The target is an Ig-like domain-containing protein from Nocardia.

Target sequence: MARIINSPTSIRFATGAAALGVAATVTALAAPQAAATVTALEVAPGLSLGSHKYGTGCSYTVTARVDDNTKTVYFFEQGQGPSGFADAKPSNGVATATWTPSSTKITYIYALQPGATTVVSAAVDVGTGINLGSACVAN

Starting minibinder: NEYEEFWDAFMDILDENAGEEIKISKSELKKMAKLKKKALENDDLSDDQLEMLISAYKFMSKALQ

Backbone model:
């Protein structure tokens, strides 16, 4: 199919090398890297009056970056039970959810897709949230 | 239910390792295998839940060896 392949003698040598490279590349490309994988997990900070960027009772956007847009991303907060706090279907390699921290401590958030063999976590230093009605501020 | 018990135990393991490589004992893995089996037998799991359960167990199995 390639222009170089139209040369009969060169094609035999080039075809052998291309077939070897393509076979190896296809196997590597079909490996776990193509499986449902969360590759990054971030929590957008909010308004702060102190040293903490996140506060209990305030809501924050959590963003998961994924290799597979076809699988739902499930989000979990450390110690908050088995159901997780959100799920989201990715779009353009990104899934977002809203998280409301429940405890003033360093809190781990986990994100997983079905079929993944890795777990991505984020450590978030949560302080006291202050709900001012029109805004929610971390201290 | 047994799926929630499995997942609680799995989350405890993740918390203990704080996002580092999991450390798991043989006895802990056997506990997880029993919880996995009970969840598969007793709960009506969605396709996503089934895949998540299997993925979590595979992840822990690699952490033993």
């Amino acid at each position: 199919m390639a222009r170089i392949i139209n040369s009969p003698t060169s094609i035999r040598f080039a075809t052998g090398a291309a077939a070897l490279g393509v076979a190896a590349t296809v196997t590597a490309l079909a490996a776990p890297q193509a499986a449902a994988t969360v590759t990054a997990l971030e929590v957008a900070p909010g308004l702060s009056l102190g040293s903490h960027k996140y506060g209990t009772g305030c809501s924050y956007t959590v963003t998961a970056r994924v290799d597979d847009n076809t699988k739902t991303v499930y989000f979990f907060e450390q110690g908050q039970g088995p159901s997780g706090f959100a799920d989201a279907k990715p779009s353009n390699g990104v899934a977002t959810a809203t998280w409301t921290p429940s405890s003033t401590k360093i809190t781990y958030i986990y994100a997983l897709q079905p079929g993944a063999t890795t777990v991505v976590s984020a450590a978030v230093d949560v302080g006291t949230g202050i709900n001012l009605g029109s805004a929610c501020v971390a201290n | 239910n047994e799926y929630e018990e499995f997942w609680d135990a799995f989350m405890d393991i993740l918390d203990e390792n704080a996002g580092e490589e999991i450390k798991i004992s043989k006895s802990e893995l056997k506990k997880m295998a029993k919880l996995k089996k009970k969840a598969l037998e007793n709960d009506d799991l969605s396709d996503d839940q089934l895949e998540m359960l299997i993925s979590a167990y595979k992840f822990m199995s690699k952490a033993l060896q």

All structures and outcomes here are a model's predictions, plausible but never measured.

Q: The reference, meaning the best design so far, is initially the starting minibinder. With E4D and W7Y in its first helix, would you predict stronger or weaker binding?

A: Weaker, so the reference stays. Binder Glu4 rests on target Pro82, and binder Trp7 on target Phe76 and Pro82. With both side chains smaller, the model cannot place the binder reliably, and neither mutation can be blamed alone.

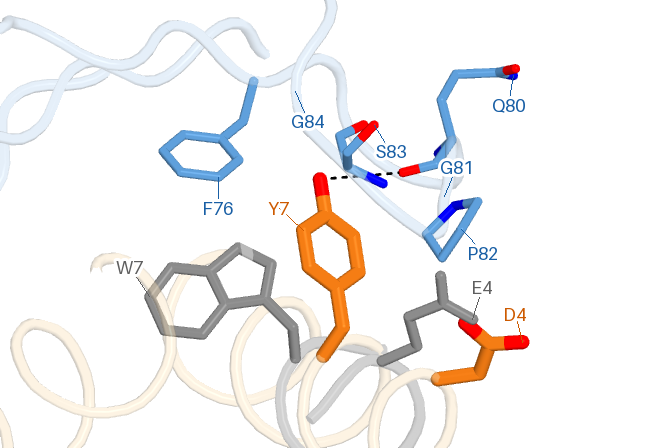
W7Y and E4D near target Phe76 and Pro82, with old side chains gray, new ones orange and target residues blue. These views use one predicted model apiece and draw its polar contacts as dashes; the text counts only contacts that most of the models share.

Q: Would a variant with D8F in helix 1 and S55V in helix 3 be expected to outcompete the reference?

A: Plausibly not; they look evenly matched, and the reference stays. Binder Phe8 covers target Gln80 through Pro82, a loop the aspartate only grazed. Binder Val55 trades hydrogen bonds to the target's Gly115 and Ala116 backbone for packing on Leu112 and Pro114. Binder Met52 loses some packing, so gains and losses may cancel.

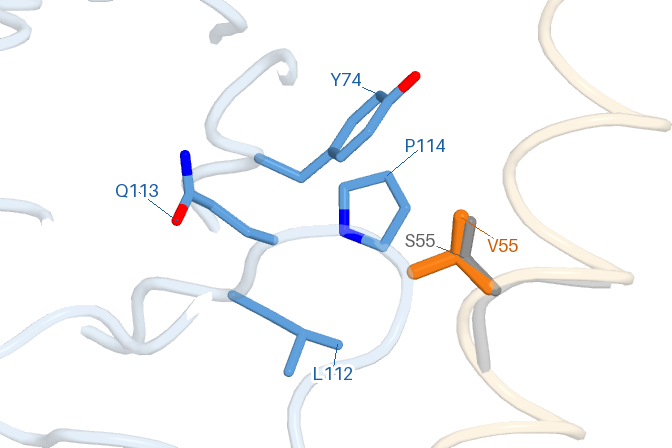
S55V near target Leu112 and Pro114, with the old binder laid onto the new pose.

Q: Rate E4D and L14R in helix 1, plus K62L in helix 3, for predicted binding.

A: Very harmful, most likely. No dependable pose emerges. Binder Lys62 only skimmed target Thr117, but binder Leu14 lay against target Tyr110. Putting a charge at that hydrophobic contact is a reasonable suspect, though this round does not isolate it.

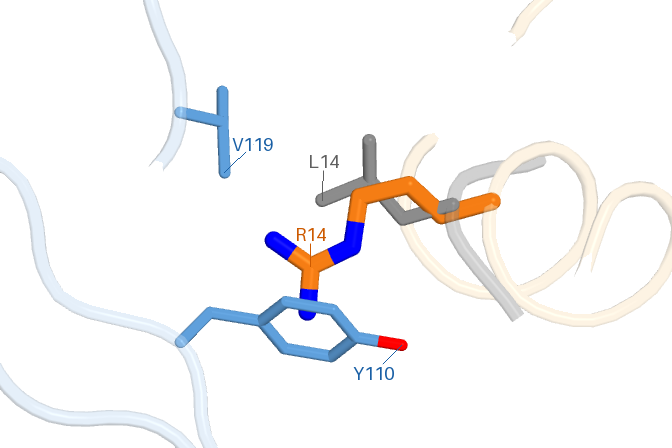
L14R near target Tyr110 and Val119, with the variant laid onto the earlier pose.

Q: If E4D were combined with D48S and S55G in helix 3, would you predict a stronger or weaker binder?

A: Neither; it is comparable to the reference, which stays. All three shortened residues barely reach the target, and hydrogen bonds to its Tyr74, Gly115 and Ala116 disappear. Binder Leu14 picks up target Val119, but the contacts do not readily explain this tolerance.

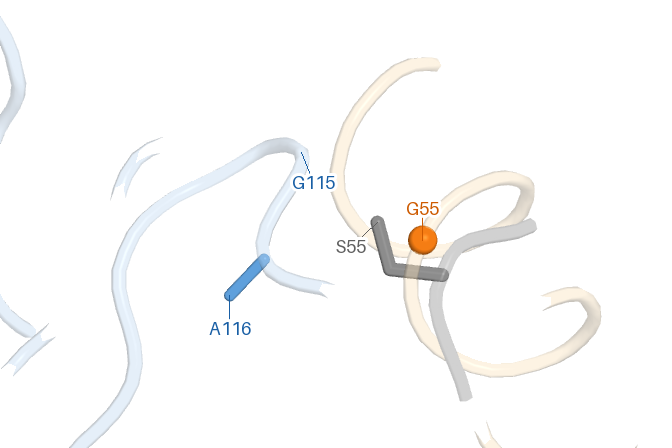
S55G beside target Gly115 and Ala116.

Q: Would F59I, in helix 3, be expected to outcompete the reference?

A: Yes, plausibly by a wide margin, and it becomes the reference. Binder Phe59 lay on target Thr118 and Val119; isoleucine sits on Thr117 and Thr118. Binder Leu14 now reaches target Val119, and binder Lys62 hydrogen-bonds to the target's Thr117 backbone. A more compact hydrophobic side chain may let its neighbours settle against this loop.

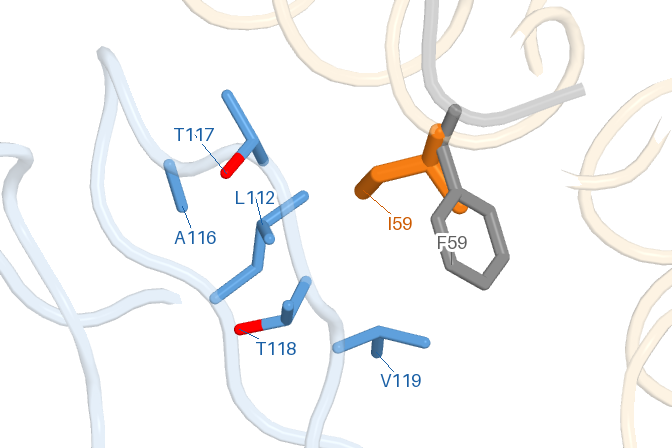
F59I beside target Thr117, Thr118 and Val119.

Q: Rate the helix 1 mutations E4R and D8S for predicted binding.

A: Beneficial, most likely, and both are carried forward. Binder Glu4 had only brushed target Pro82, whereas the longer arginine lies against it and hydrogen-bonds to target Ser83. Binder Ser8 keeps the aspartate's contact with that proline. The new contacts suggest a role for arginine, but either mutation could contribute.

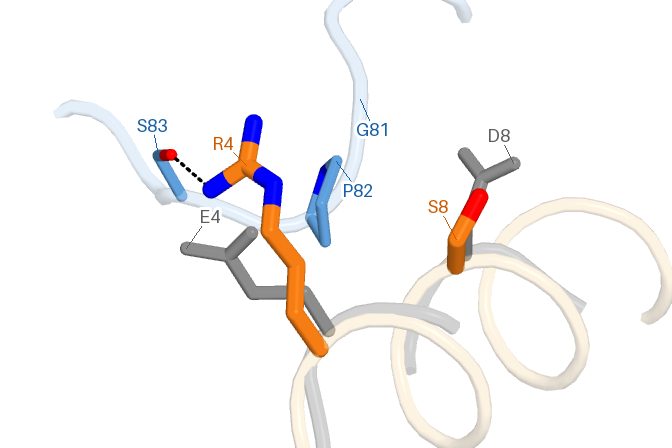
E4R and D8S beside target Gly81, Pro82 and Ser83.

Q: With G19E in the loop after helix 1, plus M52Q and I59L in helix 3, would you predict stronger or weaker binding?

A: Much weaker, with no trustworthy pose. Binder Gly19 hardly met the target, but Met52 nestled among the target's Tyr74, Phe76, Leu112 and Pro114. Polar glutamine may suit that hydrophobic patch poorly, and leucine may fit target Thr117 and Thr118 less well than isoleucine. These effects cannot be separated.

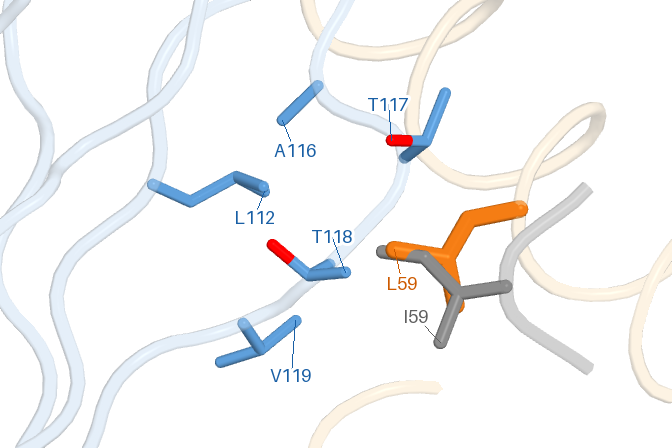
I59L near target Thr117 and Thr118.

Q: Would the R4W and G19V variant be expected to outcompete the reference?

A: No, plausibly it would lose heavily. Binder Trp4 covers target Pro82 and Ser83 but lacks the arginine's hydrogen bond. Binder Val19 reaches target Tyr110, Val119 and Ser121, yet binder Leu14 loses its backbone hydrogen bond to that tyrosine, and binder Met52 leaves target Phe76. The added bulk may disturb a better fit.

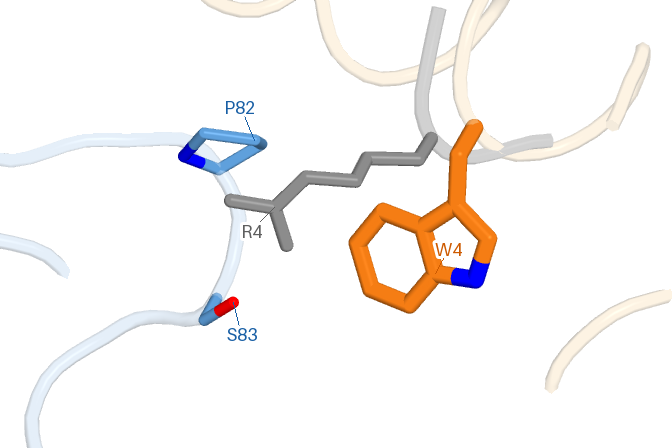
R4W beside target Pro82 and Ser83.

Q: Rate I59T, in helix 3, as a change to predicted binding.

A: Very harmful, most likely. Binder Thr59 still touches target Thr117 and adds a hydrogen bond to its backbone, but loses the packing on target Thr118. Since threonine branches like isoleucine but is smaller and polar, hydrophobic fit appears to matter more here than an extra hydrogen bond.

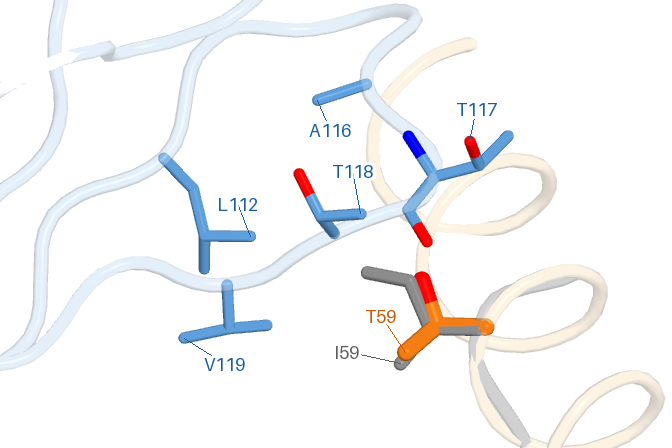
I59T beside target Thr117 and Thr118.

Q: If M11F and L14Y were made in helix 1, with A18T in the following loop, would you predict stronger or weaker binding?

A: Much weaker. Each keeps its target packing partners: Phe76 and Tyr110 for position 11, Tyr110 and Val119 for 14, and Tyr108 for 18. However, the binder's Leu14 backbone hydrogen bond is gone, and its Trp7, Ser8 and Asp15 all lose contacts. Larger side chains may shift the helix.

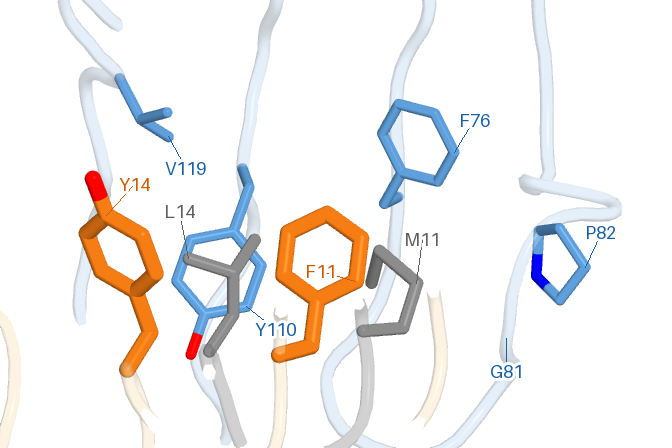
M11F and L14Y near target Phe76, Tyr110 and Val119.

Q: Would a variant with I22N in the loop and K62R in helix 3 be expected to outcompete the reference?

A: No, plausibly it would lose. Binder position 22 only grazes target Val119 either way. Binder Arg62 keeps the lysine's bond to the target's Thr117 backbone and also bonds to that residue's side chain. The contacts leave this loss unexplained.

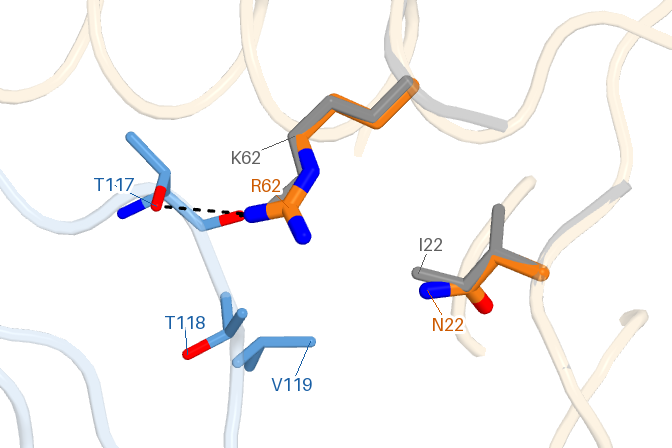
K62R and I22N near target Thr117 and Val119.

Q: Rate A18I together with M52I for predicted binding.

A: Very harmful, most likely. Binder Ile18 stays on target Tyr108. Binder Ile52 retains target Tyr74 and Pro114 but gives up Phe76 and Leu112, and helix 1 loses contacts too. Methionine's long, flexible chain may span this patch better, although either mutation could be responsible.

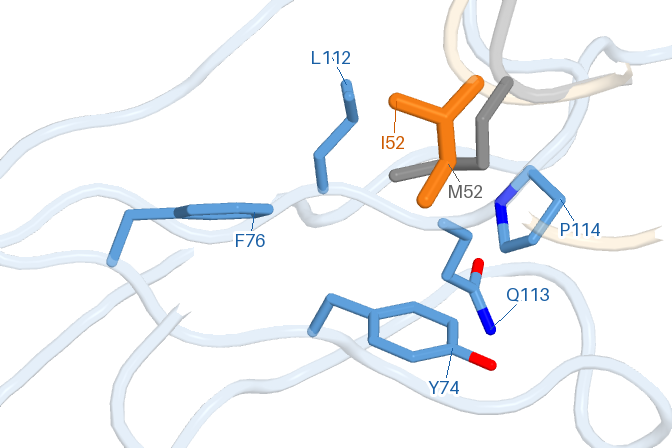
M52I near target Tyr74, Phe76, Leu112 and Pro114.

Q: With D15V in helix 1, plus D48E and E51Q in helix 3, would you predict a stronger or weaker binder?

A: Much weaker. Binder Glu48 preserves the hydrogen bond to target Tyr74, and binder Gln51 still meets target Pro114. Binder Val15 touches target Gln78 but cannot reproduce the aspartate's hydrogen bonds to target Gly79 and Tyr110. That loss may matter most, though binder Arg4 and Lys62 also lose hydrogen bonds.

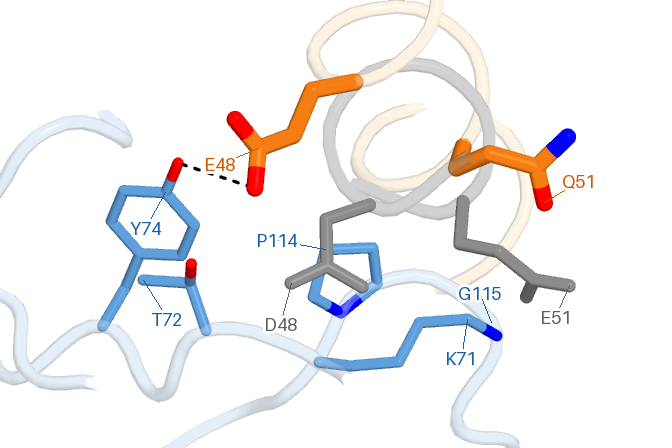
D48E and E51Q near target Tyr74 and Pro114.

Q: Would the L14V, D15N and E51S variant be expected to outcompete the reference?

A: No, plausibly it would fall far behind. Binder Val14 loses target Val119 and the backbone hydrogen bond to target Tyr110. Binder Asn15 still bonds to that tyrosine but not to target Gly79, while binder Ser51 stays on target Pro114. A looser fit at the end of helix 1 could explain the result.

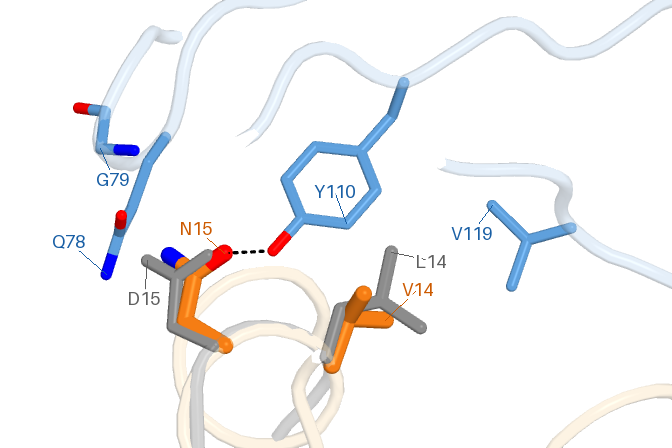
D15N and L14V near target Gly79, Tyr110 and Val119, with the old binder laid onto the new pose.

Q: Rate W7M, E28T and E51L, one in each helix, for predicted binding.

A: Beneficial, most likely, and all three enter the reference. Binder Leu51 extends the glutamate's contact with target Pro114 to Gly115, an uncharged surface that may suit leucine. Binder Met7 largely gives up the tryptophan's packing on target Phe76, Pro82 and Leu112, while binder Met11 gains the proline. Binder position 28 has no lasting target contact either way. No single mutation can claim the gain.

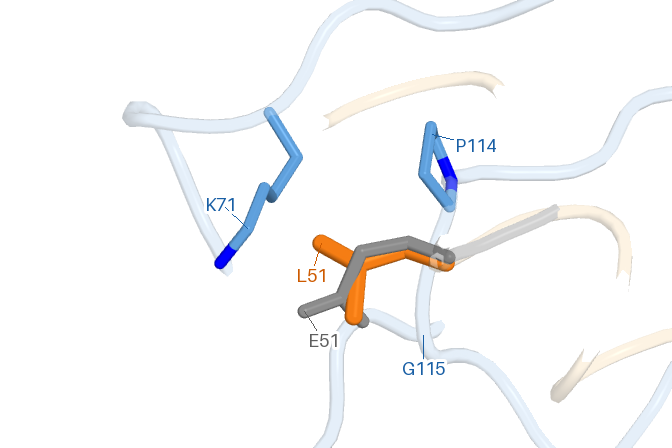
E51L near target Lys71, Pro114 and Gly115.

Q: If A18S were made in the binder's loop, would you predict stronger or weaker binding?

A: Weaker. Binder Ser18 stays against target Tyr108 and adds a backbone hydrogen bond to it, but binder Met11 loses target Tyr110. Small, nonpolar alanine may sit against the ring with less disturbance to helix 1.

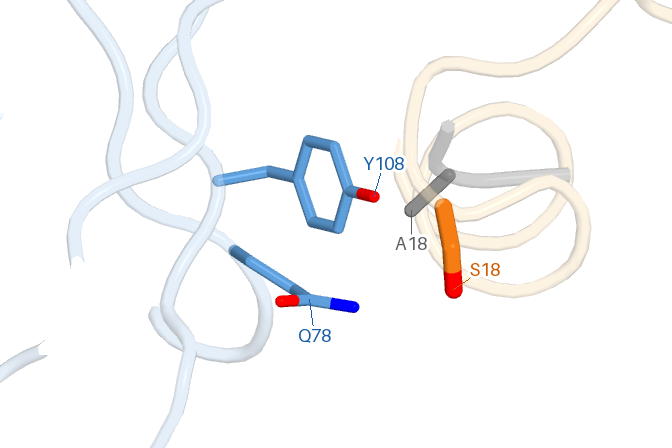
A18S near target Gln78 and Tyr108, with the old binder laid onto the new pose.

Q: Would the M7S and A18H variant be expected to outcompete the reference?

A: No, plausibly it would lose by a lot. Binder Ser7 settles on target Pro82, and binder His18 keeps target Tyr108 while its backbone bonds to target Ser121. However, binder Arg4 loses its packing on the proline, and binder Leu14 its hydrogen bond to target Tyr110. The new contacts may displace more useful ones.

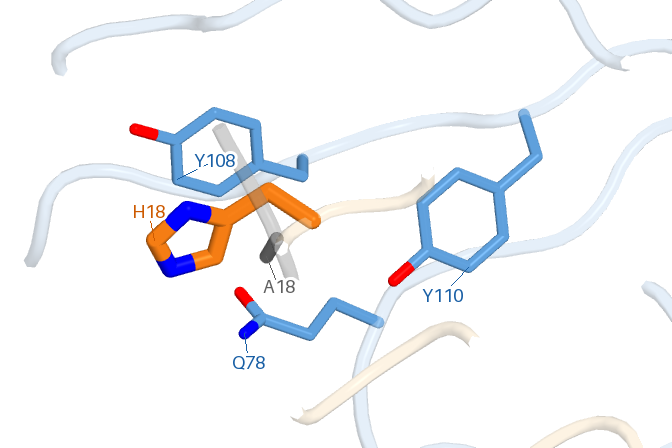
A18H near target Gln78, Tyr108 and Tyr110.

The best design carries E4R, W7M, D8S, E28T, E51L and F59I, and is predicted to bind far better than the start, with a confidently modelled interface.

Final sequence: NEYREFMSAFMDILDENAGEEIKISKSTLKKMAKLKKKALENDDLSDDQLLMLISAYKIMSKALQ

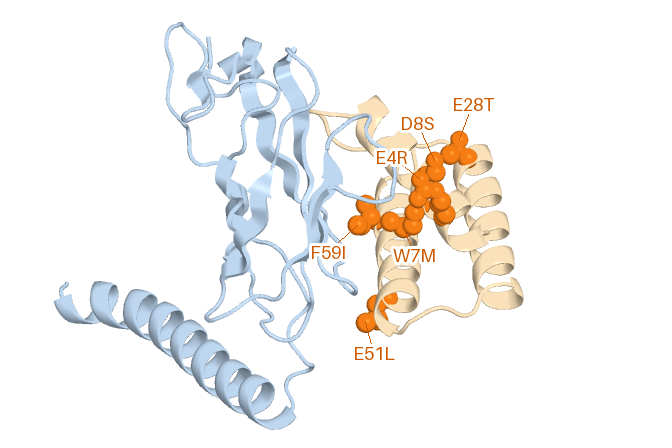
The final complex, with the target pale blue, the binder pale orange and side chains that differ from the start as orange spheres.

The predictions favor moderately sized hydrophobic side chains at the centre of the interface. In binder helix 3, Met52 spans target Tyr74, Phe76, Leu112 and Pro114, with binder Leu51 alongside. Binder Ile59, against target Thr117 and Thr118, is the best-supported choice, beating both phenylalanine and threonine in single mutations. Binder Met11 and Leu14 cover target Tyr110, and a small alanine at binder position 18 suits target Tyr108.

Around this centre, the favored design hydrogen-bonds from binder Arg4, Asp15 and Lys62 to target Ser83, Gly79 and Tyr110, and Thr117, respectively. Binder positions 48 and 55 appear more tolerant. The predictions argue against polar replacements at 18 and 59 and, less directly because the mutations came in groups, against aromatics at 11 and 14 or replacing binder Asp15, Gly19 or Met52. They generally favor preserving the hydrophobic fit over adding a hydrogen bond at its expense.